The target was an endonuclease from Bacteroidota.

Target sequence: MKKTYSFWVYITTNPERSTLYIGMTNNLIRRLVEHYMQRGTSEHFTGRYYCYSLVWYEWHQYVFNAIAREKELKRLLRKEKEELIAKFNPEWKFLNAEICGCWPPSPELLKELGKDDKKG

Starting minibinder sequence: QSLLAEIDQLQQRMIQRMAAEIEEVRARFRAAGASGAAGEDEERARIQAIQRRSLRGQAREIRRALRRHRQ

Backbone model:
């Protein structure tokens, strides 16, 4: 059976919905858990600004299309990003539980999917 | 580790199904010659619904796998 490549372009925000982060990943669930684990840390934008709440996502089978889309979204004005999100998610709901099965992540999910900076 | 492999296998199966459904929608809109803003909006909405349904199914199966692992 042919292996299906999978890429997600996504947008996360903070609780106040004031800061937007645009990213790309081949494993959306793992990436969201990583953002959550990094909350409150200063080394990452999403950690510093608490941007772990998912509000928009888009699947792409091919990496070139995902890269092009990510670059396109990063060039958008804030208003244009808001229009994109509003078409997809008019209520601006945080979609993390829907994507991960539970949110905040369970201890099991953190252990299995979360990366921990124990090694320094 | 086996739990991670189980989750990866579940996701790959459901992603394969999702990809086939999305391609079917894209092919039908292409064949119909649907263009312009209304056609693009309808196609996008159908694809988003497929993605949402697939992710909800994946979430259900991940929760089932986590419950089995606790046993």
């Amino acid at each position: 059976m042919k292996k299906t490549y999978s890429f997600w372009v996504y947008i996360t925000t903070n609780p106040e919905r004031s800061t937007l982060y645009i990213g790309m990943t081949n494993n959306l669930i793992r990436r969201l858990v990583e953002h959550y684990m990094q909350r409150g840390t200063s080394e990452h934008f999403t950690g510093r600004y608490y941007c772990y709440s998912l509000v928009w996502y888009e699947w792409h089978q091919y990496v070139f299309n995902a890269i092009a889309r990510e670059k396109e979204l990063k060039r958008l004005l804030r208003k244009e990003k808001e229009e994109l999100i509003a078409k997809f998610n008019p209520e601006w709901k945080f979609l993390n539980a829907e994507i991960c099965g539970c949110w905040p992540p369970s201890p099991e999910l953190l252990k299995e999917l979360g990366k921990d900076d124990k090694k320094g | 580790q086996s739990l991670l492999a189980e989750i990866d296998q579940l996701q790959q199966r459901m992603i394969q199904r999702m990809a086939a459904e999305i391609e079917e929608v894209r092919a039908r809109f292409r064949a119909a010659g649907a263009s312009g803003a209304a056609g693009e909006d309808e196609e996008r909405a159908r694809i988003q619904a497929i993605q949402r349904r697939s992710l909800r199914g994946q979430a259900r199966e991940i929760r089932r796998a986590l419950r089995r692992h606790r046993q």

All structures and binding effects described here are model predictions, not experimental measurements.

The first design made the swap Q12R in binder helix 1, where Gln12 had hydrogen-bonded to the backbone of target Thr4. Predicted binding was essentially unchanged, and the starting sequence remained the best design so far. Arg12 found no stable partner, while binder Gln51 gained a hydrogen bond to the backbone of target Trp59. The bond to Thr4 seemed dispensable.

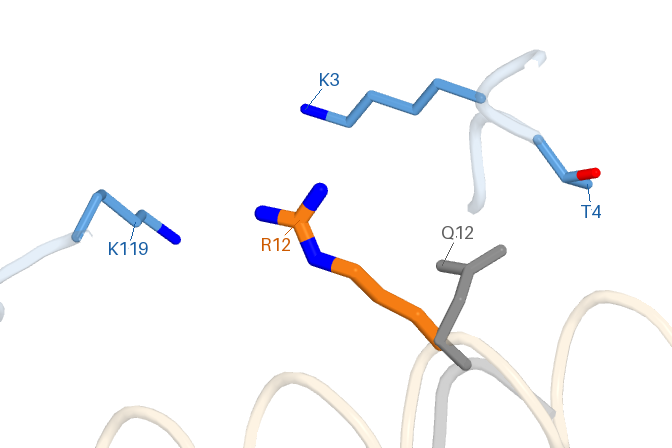
Q12R is shown near target Lys3, Thr4 and Lys119, with the old side chain gray, the new one orange and target residues blue. These views use one predicted model apiece and draw its polar contacts as dashes; the text follows the consensus of the predictions, so the two can differ.

L66M replaced a helix 2 leucine that only grazed target Glu108. The swap was predicted to be harmless but was not kept. Methionine packed against target Glu108 and Leu109, apparently adding too little to matter.

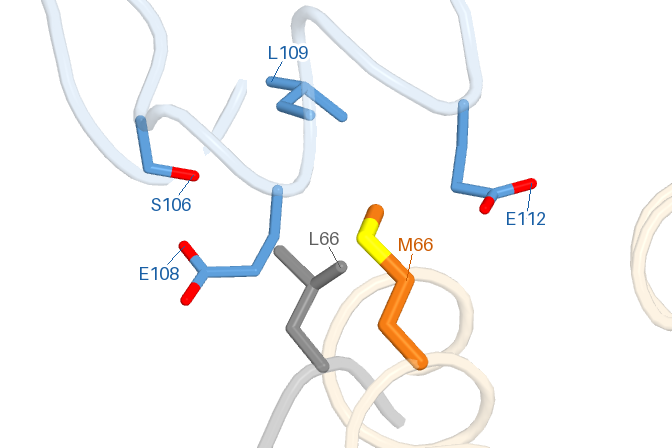
L66M is shown with target Ser106, Glu108, Leu109 and Glu112.

I22V shortened a helix 1 side chain resting on target Trp59. Predicted binding was improved, making this the best design so far. Valine still lay against the ring, and the other changes came elsewhere. Binder Arg44 left the like charge of target Lys87 for a salt bridge with target Glu58. Binder Leu3 and Gln11 picked up target Glu108 and Ile29, respectively, while Gln12 lost its hydrogen bond. The smaller residue may have let the helices settle more favorably.

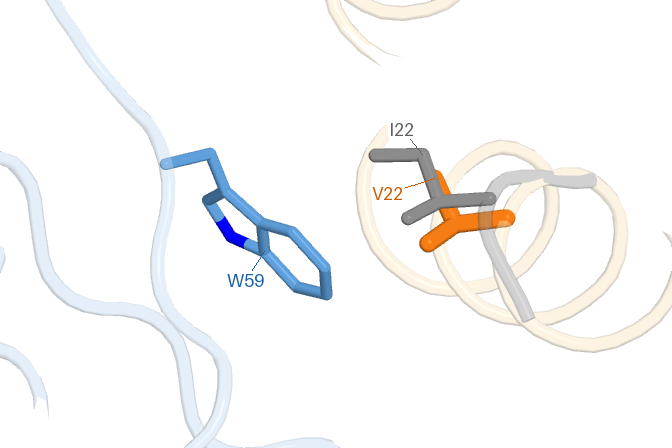
I22V is shown beside target Trp59.

On the Val22 background, I15N, R63Q and L66T were tried together. Ile15 had packed on target Thr4 and Ser6, Arg63 had lain against target Gly101, and Leu66 had brushed target Cys102, Ser106, Glu108 and Leu109. Predicted binding was greatly reduced. Asn15 hydrogen-bonded to Ser6 and Gln63 to the Gly101 backbone, while Thr66 made only faint contact. Binder Val22 lost target Trp59, and binder Arg44 gave up its salt bridge and returned toward target Lys87. The new hydrogen bonds may not have repaid the lost nonpolar packing, though no single swap could be blamed.

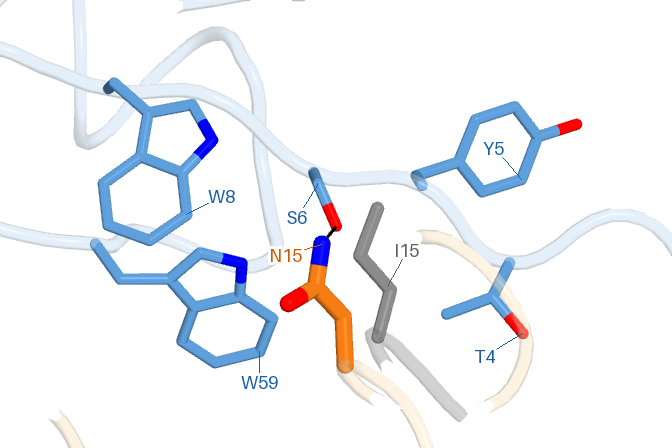
I15N is shown with target Thr4, Tyr5, Ser6, Trp8 and Trp59.

A34L changed a binder loop residue with no lasting target contact. Predicted binding was unchanged, and the swap was dropped. Leucine also stayed clear of the target, which probably explained the lack of effect.

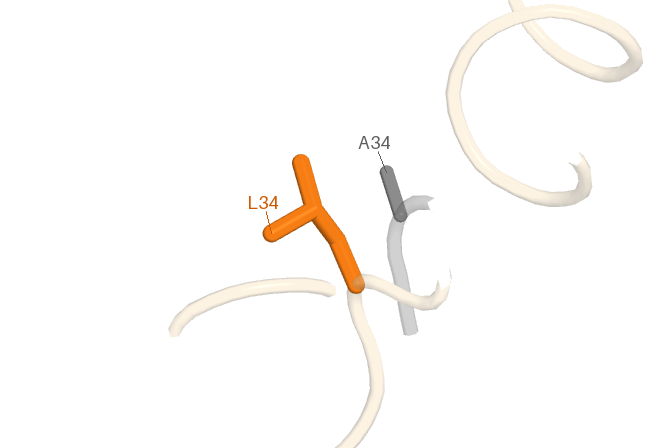
A34L is shown with no target residue close enough to draw.

L3F, Q11M and I15L altered helix 1 together. Leu3 had touched target Glu108 and Glu112, Gln11 had hydrogen-bonded to target Asn27 and packed on Ile29, and Ile15 had covered target Thr4 and Ser6. The predicted effect was negative. Phe3 lay on target Leu109 and Glu112, and Leu15 additionally reached target Trp59, but binder Val22 lost that ring. Met11, lacking glutamine's amide, held neither former partner. These losses plausibly outweighed the gains.

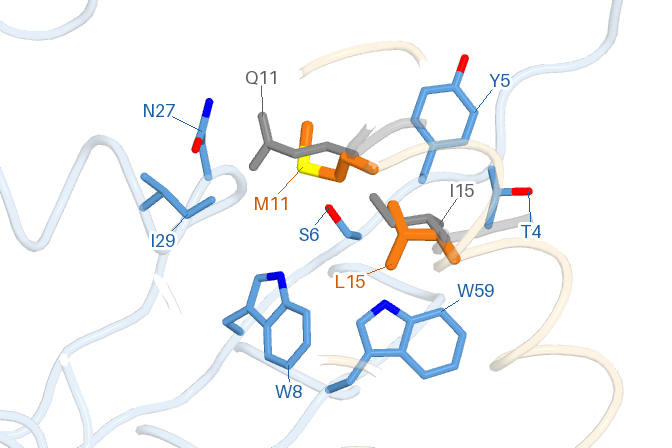
I15L and Q11M are shown with target Thr4, Ser6, Trp8, Asn27, Ile29 and Trp59.

The next design combined M18V, Q58M and R63T. Met18 had spanned target Trp8 and Trp59, Gln58 had skimmed target Ile29 and Ile99, and Arg63 had rested on target Gly101. By the model, it was much less likely to bind. Val18 reached only Trp59, with binder Met14 picking up Trp8. Met58 remained peripheral, and Thr63 hydrogen-bonded to the Gly101 backbone. Shortening residue 18 may have hurt, as may adding β-branched residues, which suit helices poorly.

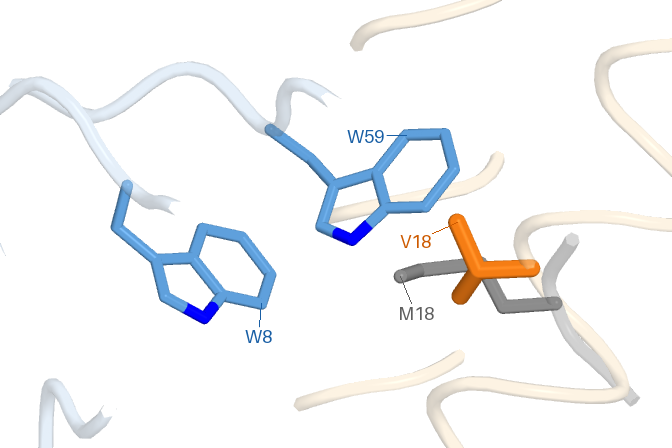
M18V is shown with target Trp8 and Trp59.

Q48V, R52L and A59P all fell in helix 2. Gln48 and Arg52 had packed on target Phe88, and Ala59 on target Glu98. Arg52 had also hydrogen-bonded to the Phe88 backbone and formed a salt bridge with Glu98. The combination was predicted to be very harmful, and the model could not place the binder reliably. Losing the arginine and putting a proline inside a helix were both plausible causes.

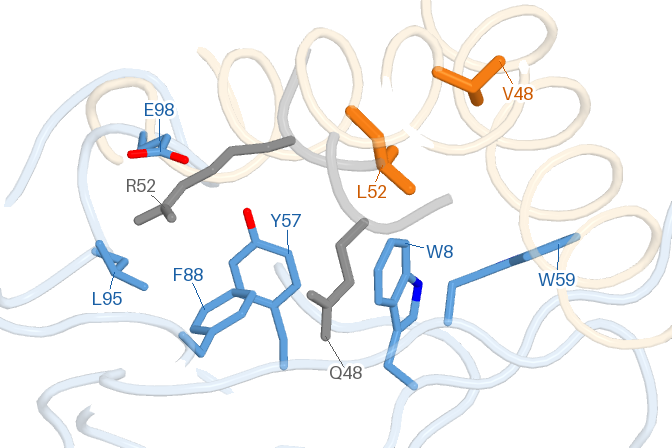
R52L and Q48V are laid onto the earlier design's pose, near target Tyr57, Phe88, Leu95 and Glu98.

In the design with L55I, A59M and I62F, the old residues had touched a largely nonpolar stretch of the target: Leu55 on Trp8, Tyr57 and Ile99, Ala59 on Glu98, and Ile62 on Cys100. Predicted binding was sharply reduced. Ile55 kept the same partners, Met59 only grazed target Ala97 and Glu98, and Phe62 added target Ile29, which binder Gln11 lost along with target Asn27. The bulkier residues may have displaced the binder, but the contacts did not clearly explain so large a drop.

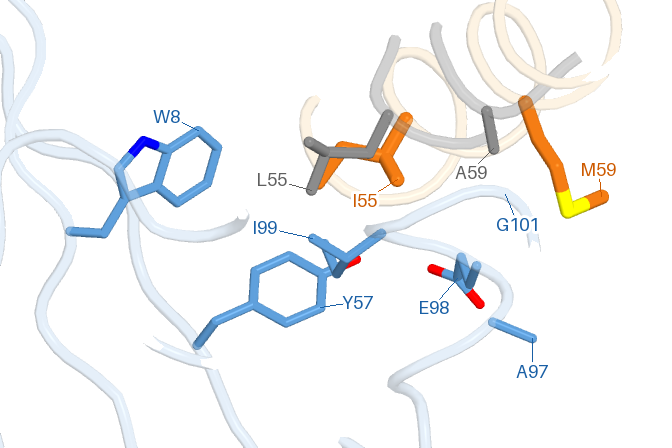
L55I and A59M are shown with target Trp8, Tyr57, Ala97, Glu98, Ile99 and Gly101.

I7L, Q48V and R52Y came next. Ile7 had lightly touched target Ile29 and Leu109, Gln48 had lain on target Phe88, and Arg52 had held Phe88 and target Glu98. The predicted effect was strongly negative. The binder adopted a different pose, with Leu7 and Tyr52 making no steady contact and Val48 just brushing target Ile67. This suggested that residue 48, residue 52 or both helped fix its position.

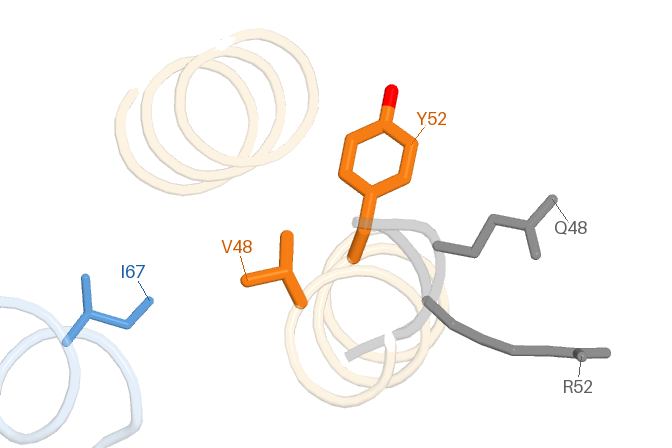
R52Y and Q48V are shown near target Ile67, with the old binder laid onto the new pose.

R52M alone changed the arginine that linked target Phe88 and Glu98. This design was far less likely to bind, by the model. Methionine turned to target Tyr57 and Ile99, and could supply neither the salt bridge nor the backbone hydrogen bond. Binder Gln51 also lost its bond to target Trp59, and binder Gln11 and Ala59 lost packing. The isolated swap implied that the arginine's charged tip mattered, and that its loss could have contributed to both earlier results at this position.

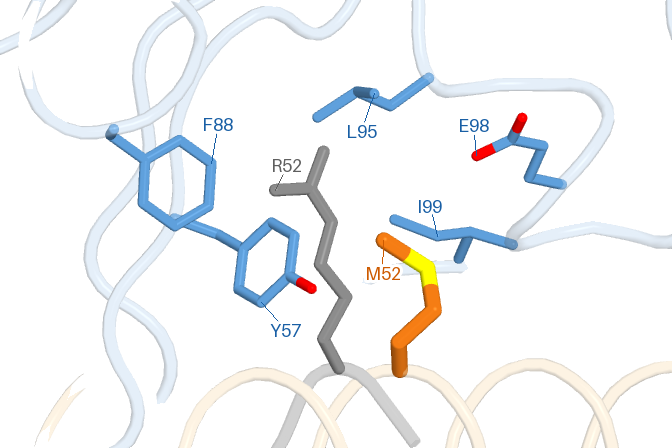
R52M is shown with target Tyr57, Phe88, Leu95, Glu98 and Ile99.

M18W placed an aromatic ring where methionine had packed on target Trp8 and Trp59. The swap was predicted to be harmful. Trp18 touched both residues, but binder Val22 and Gln51 lost their packing and hydrogen bond, respectively, with Trp59. Binder Gln11 also lost target Asn27. The rigid ring probably crowded a site that flexible methionine had fitted.

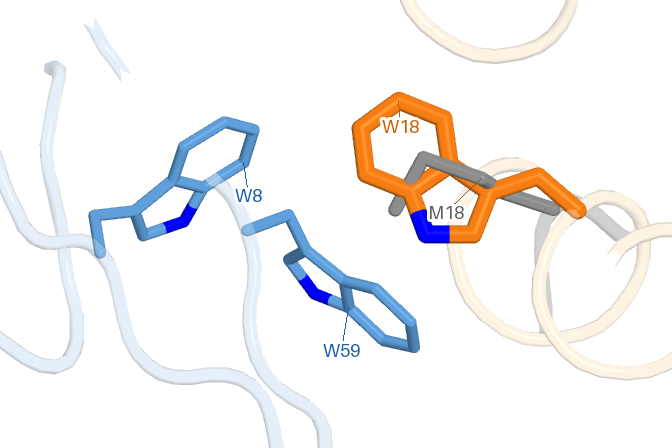
M18W is shown with target Trp8 and Trp59.

L4I changed a leucine near the start of helix 1 that lay against target Glu112. Predicted binding was about the same, so leucine stayed. Ile4 also reached target Arg30 and Leu113, and binder Asp8 formed a salt bridge with Arg30. Binder Arg52 stopped packing on target Phe88, perhaps offsetting those gains.

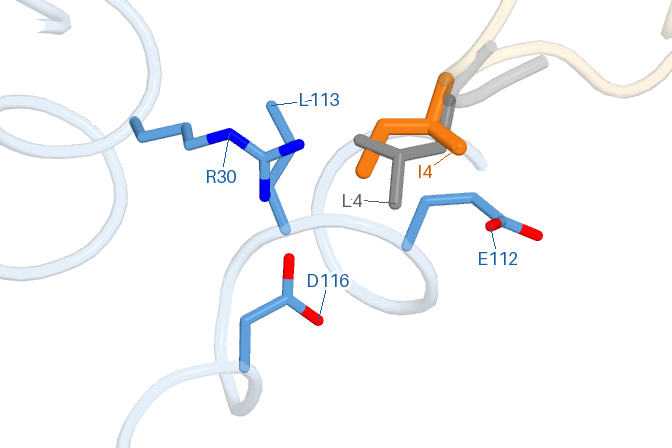
L4I is shown with target Arg30, Glu112, Leu113 and Asp116.

Q48N, Q51K and R56Q changed polar residues along helix 2. Gln48 had rested on target Phe88, Gln51 had packed on target Trp59 and hydrogen-bonded to its backbone, and Arg56 had formed a salt bridge with target Glu98. Predicted binding was greatly reduced, and no dependable pose emerged. Disturbing these anchors together may have been too much, though their separate roles remained unresolved.

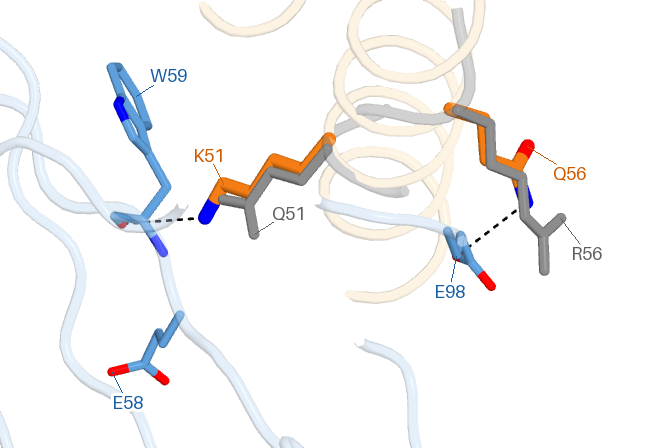
Q51K and R56Q are shown with target Glu58, Trp59 and Glu98.

L55F enlarged the helix 2 leucine that sat against target Trp8, Tyr57 and Ile99. The swap was predicted to be helpful and joined Val22 in the best design so far. Phenylalanine kept those partners and reached target Leu28, although binder Gln11 lost its hydrogen bond to target Asn27. The ring probably filled this aromatic, nonpolar patch more completely.

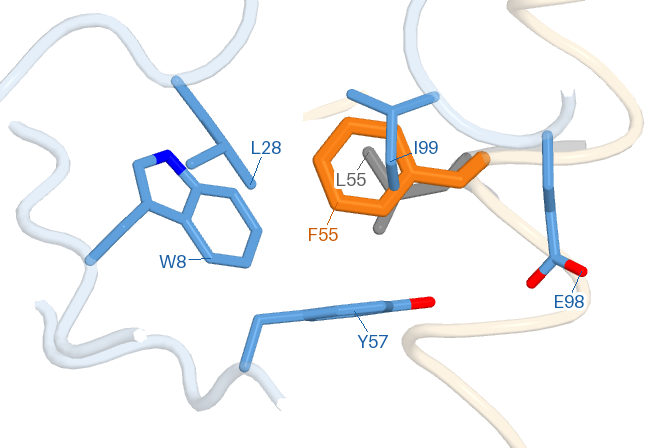
L55F is shown with target Trp8, Leu28, Tyr57, Glu98 and Ile99.

I47N, Q48H and L66I were added to that design. Ile47 had made no steady contact, Gln48 had packed on target Phe88, and Leu66 had only brushed the target around Ser106. The predicted effect was positive, and all three were kept. His48 held Phe88 and added a hydrogen bond to target Glu58, Ile66 settled on Ser106, and Asn47 stayed off the target. The backbone of binder Leu3 and Leu4 also hydrogen-bonded to target Glu112. Histidine's ability to both pack and donate a hydrogen bond may have helped, but no swap was tested alone.

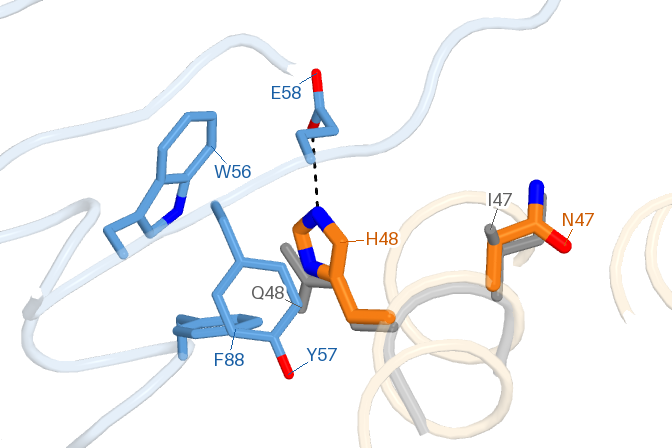
Q48H and I47N are shown with target Trp56, Tyr57, Glu58 and Phe88.

The best design overall carried I22V, I47N, Q48H, L55F and L66I. Its predicted binding was much improved over the start, with a confidently modelled interface.

Final sequence: QSLLAEIDQLQQRMIQRMAAEVEEVRARFRAAGASGAAGEDEERARNHAIQRRSFRGQAREIRRAIRRHRQ

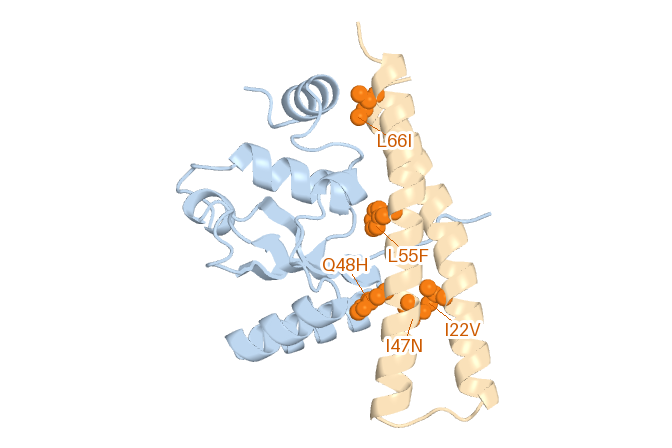
The final complex is shown with the target pale blue, the binder pale orange and side chains that differ from the start as orange spheres.

The predictions favored a fitted nonpolar core: binder Phe55 against target Trp8, Leu28, Tyr57 and Ile99, flexible Met18 across target Trp8 and Trp59, and small Val22 on Trp59. Beside it, they favored arginine at binder position 52, engaging target Glu98 and the Phe88 backbone. The best design also paired binder Arg56 with Glu98, binder Arg44 and His48 with target Glu58, and binder Gln51 with the backbone of target Tyr57 and Trp59, although these were not tested singly.

Binder positions 4, 12, 34 and 66 tolerated the single swaps tried. The predictions argued against uncharged replacements for Arg52 and a bulky ring at position 18. Less directly, they disfavored valine at 18 or 48, asparagine at 15 and proline within helix 2.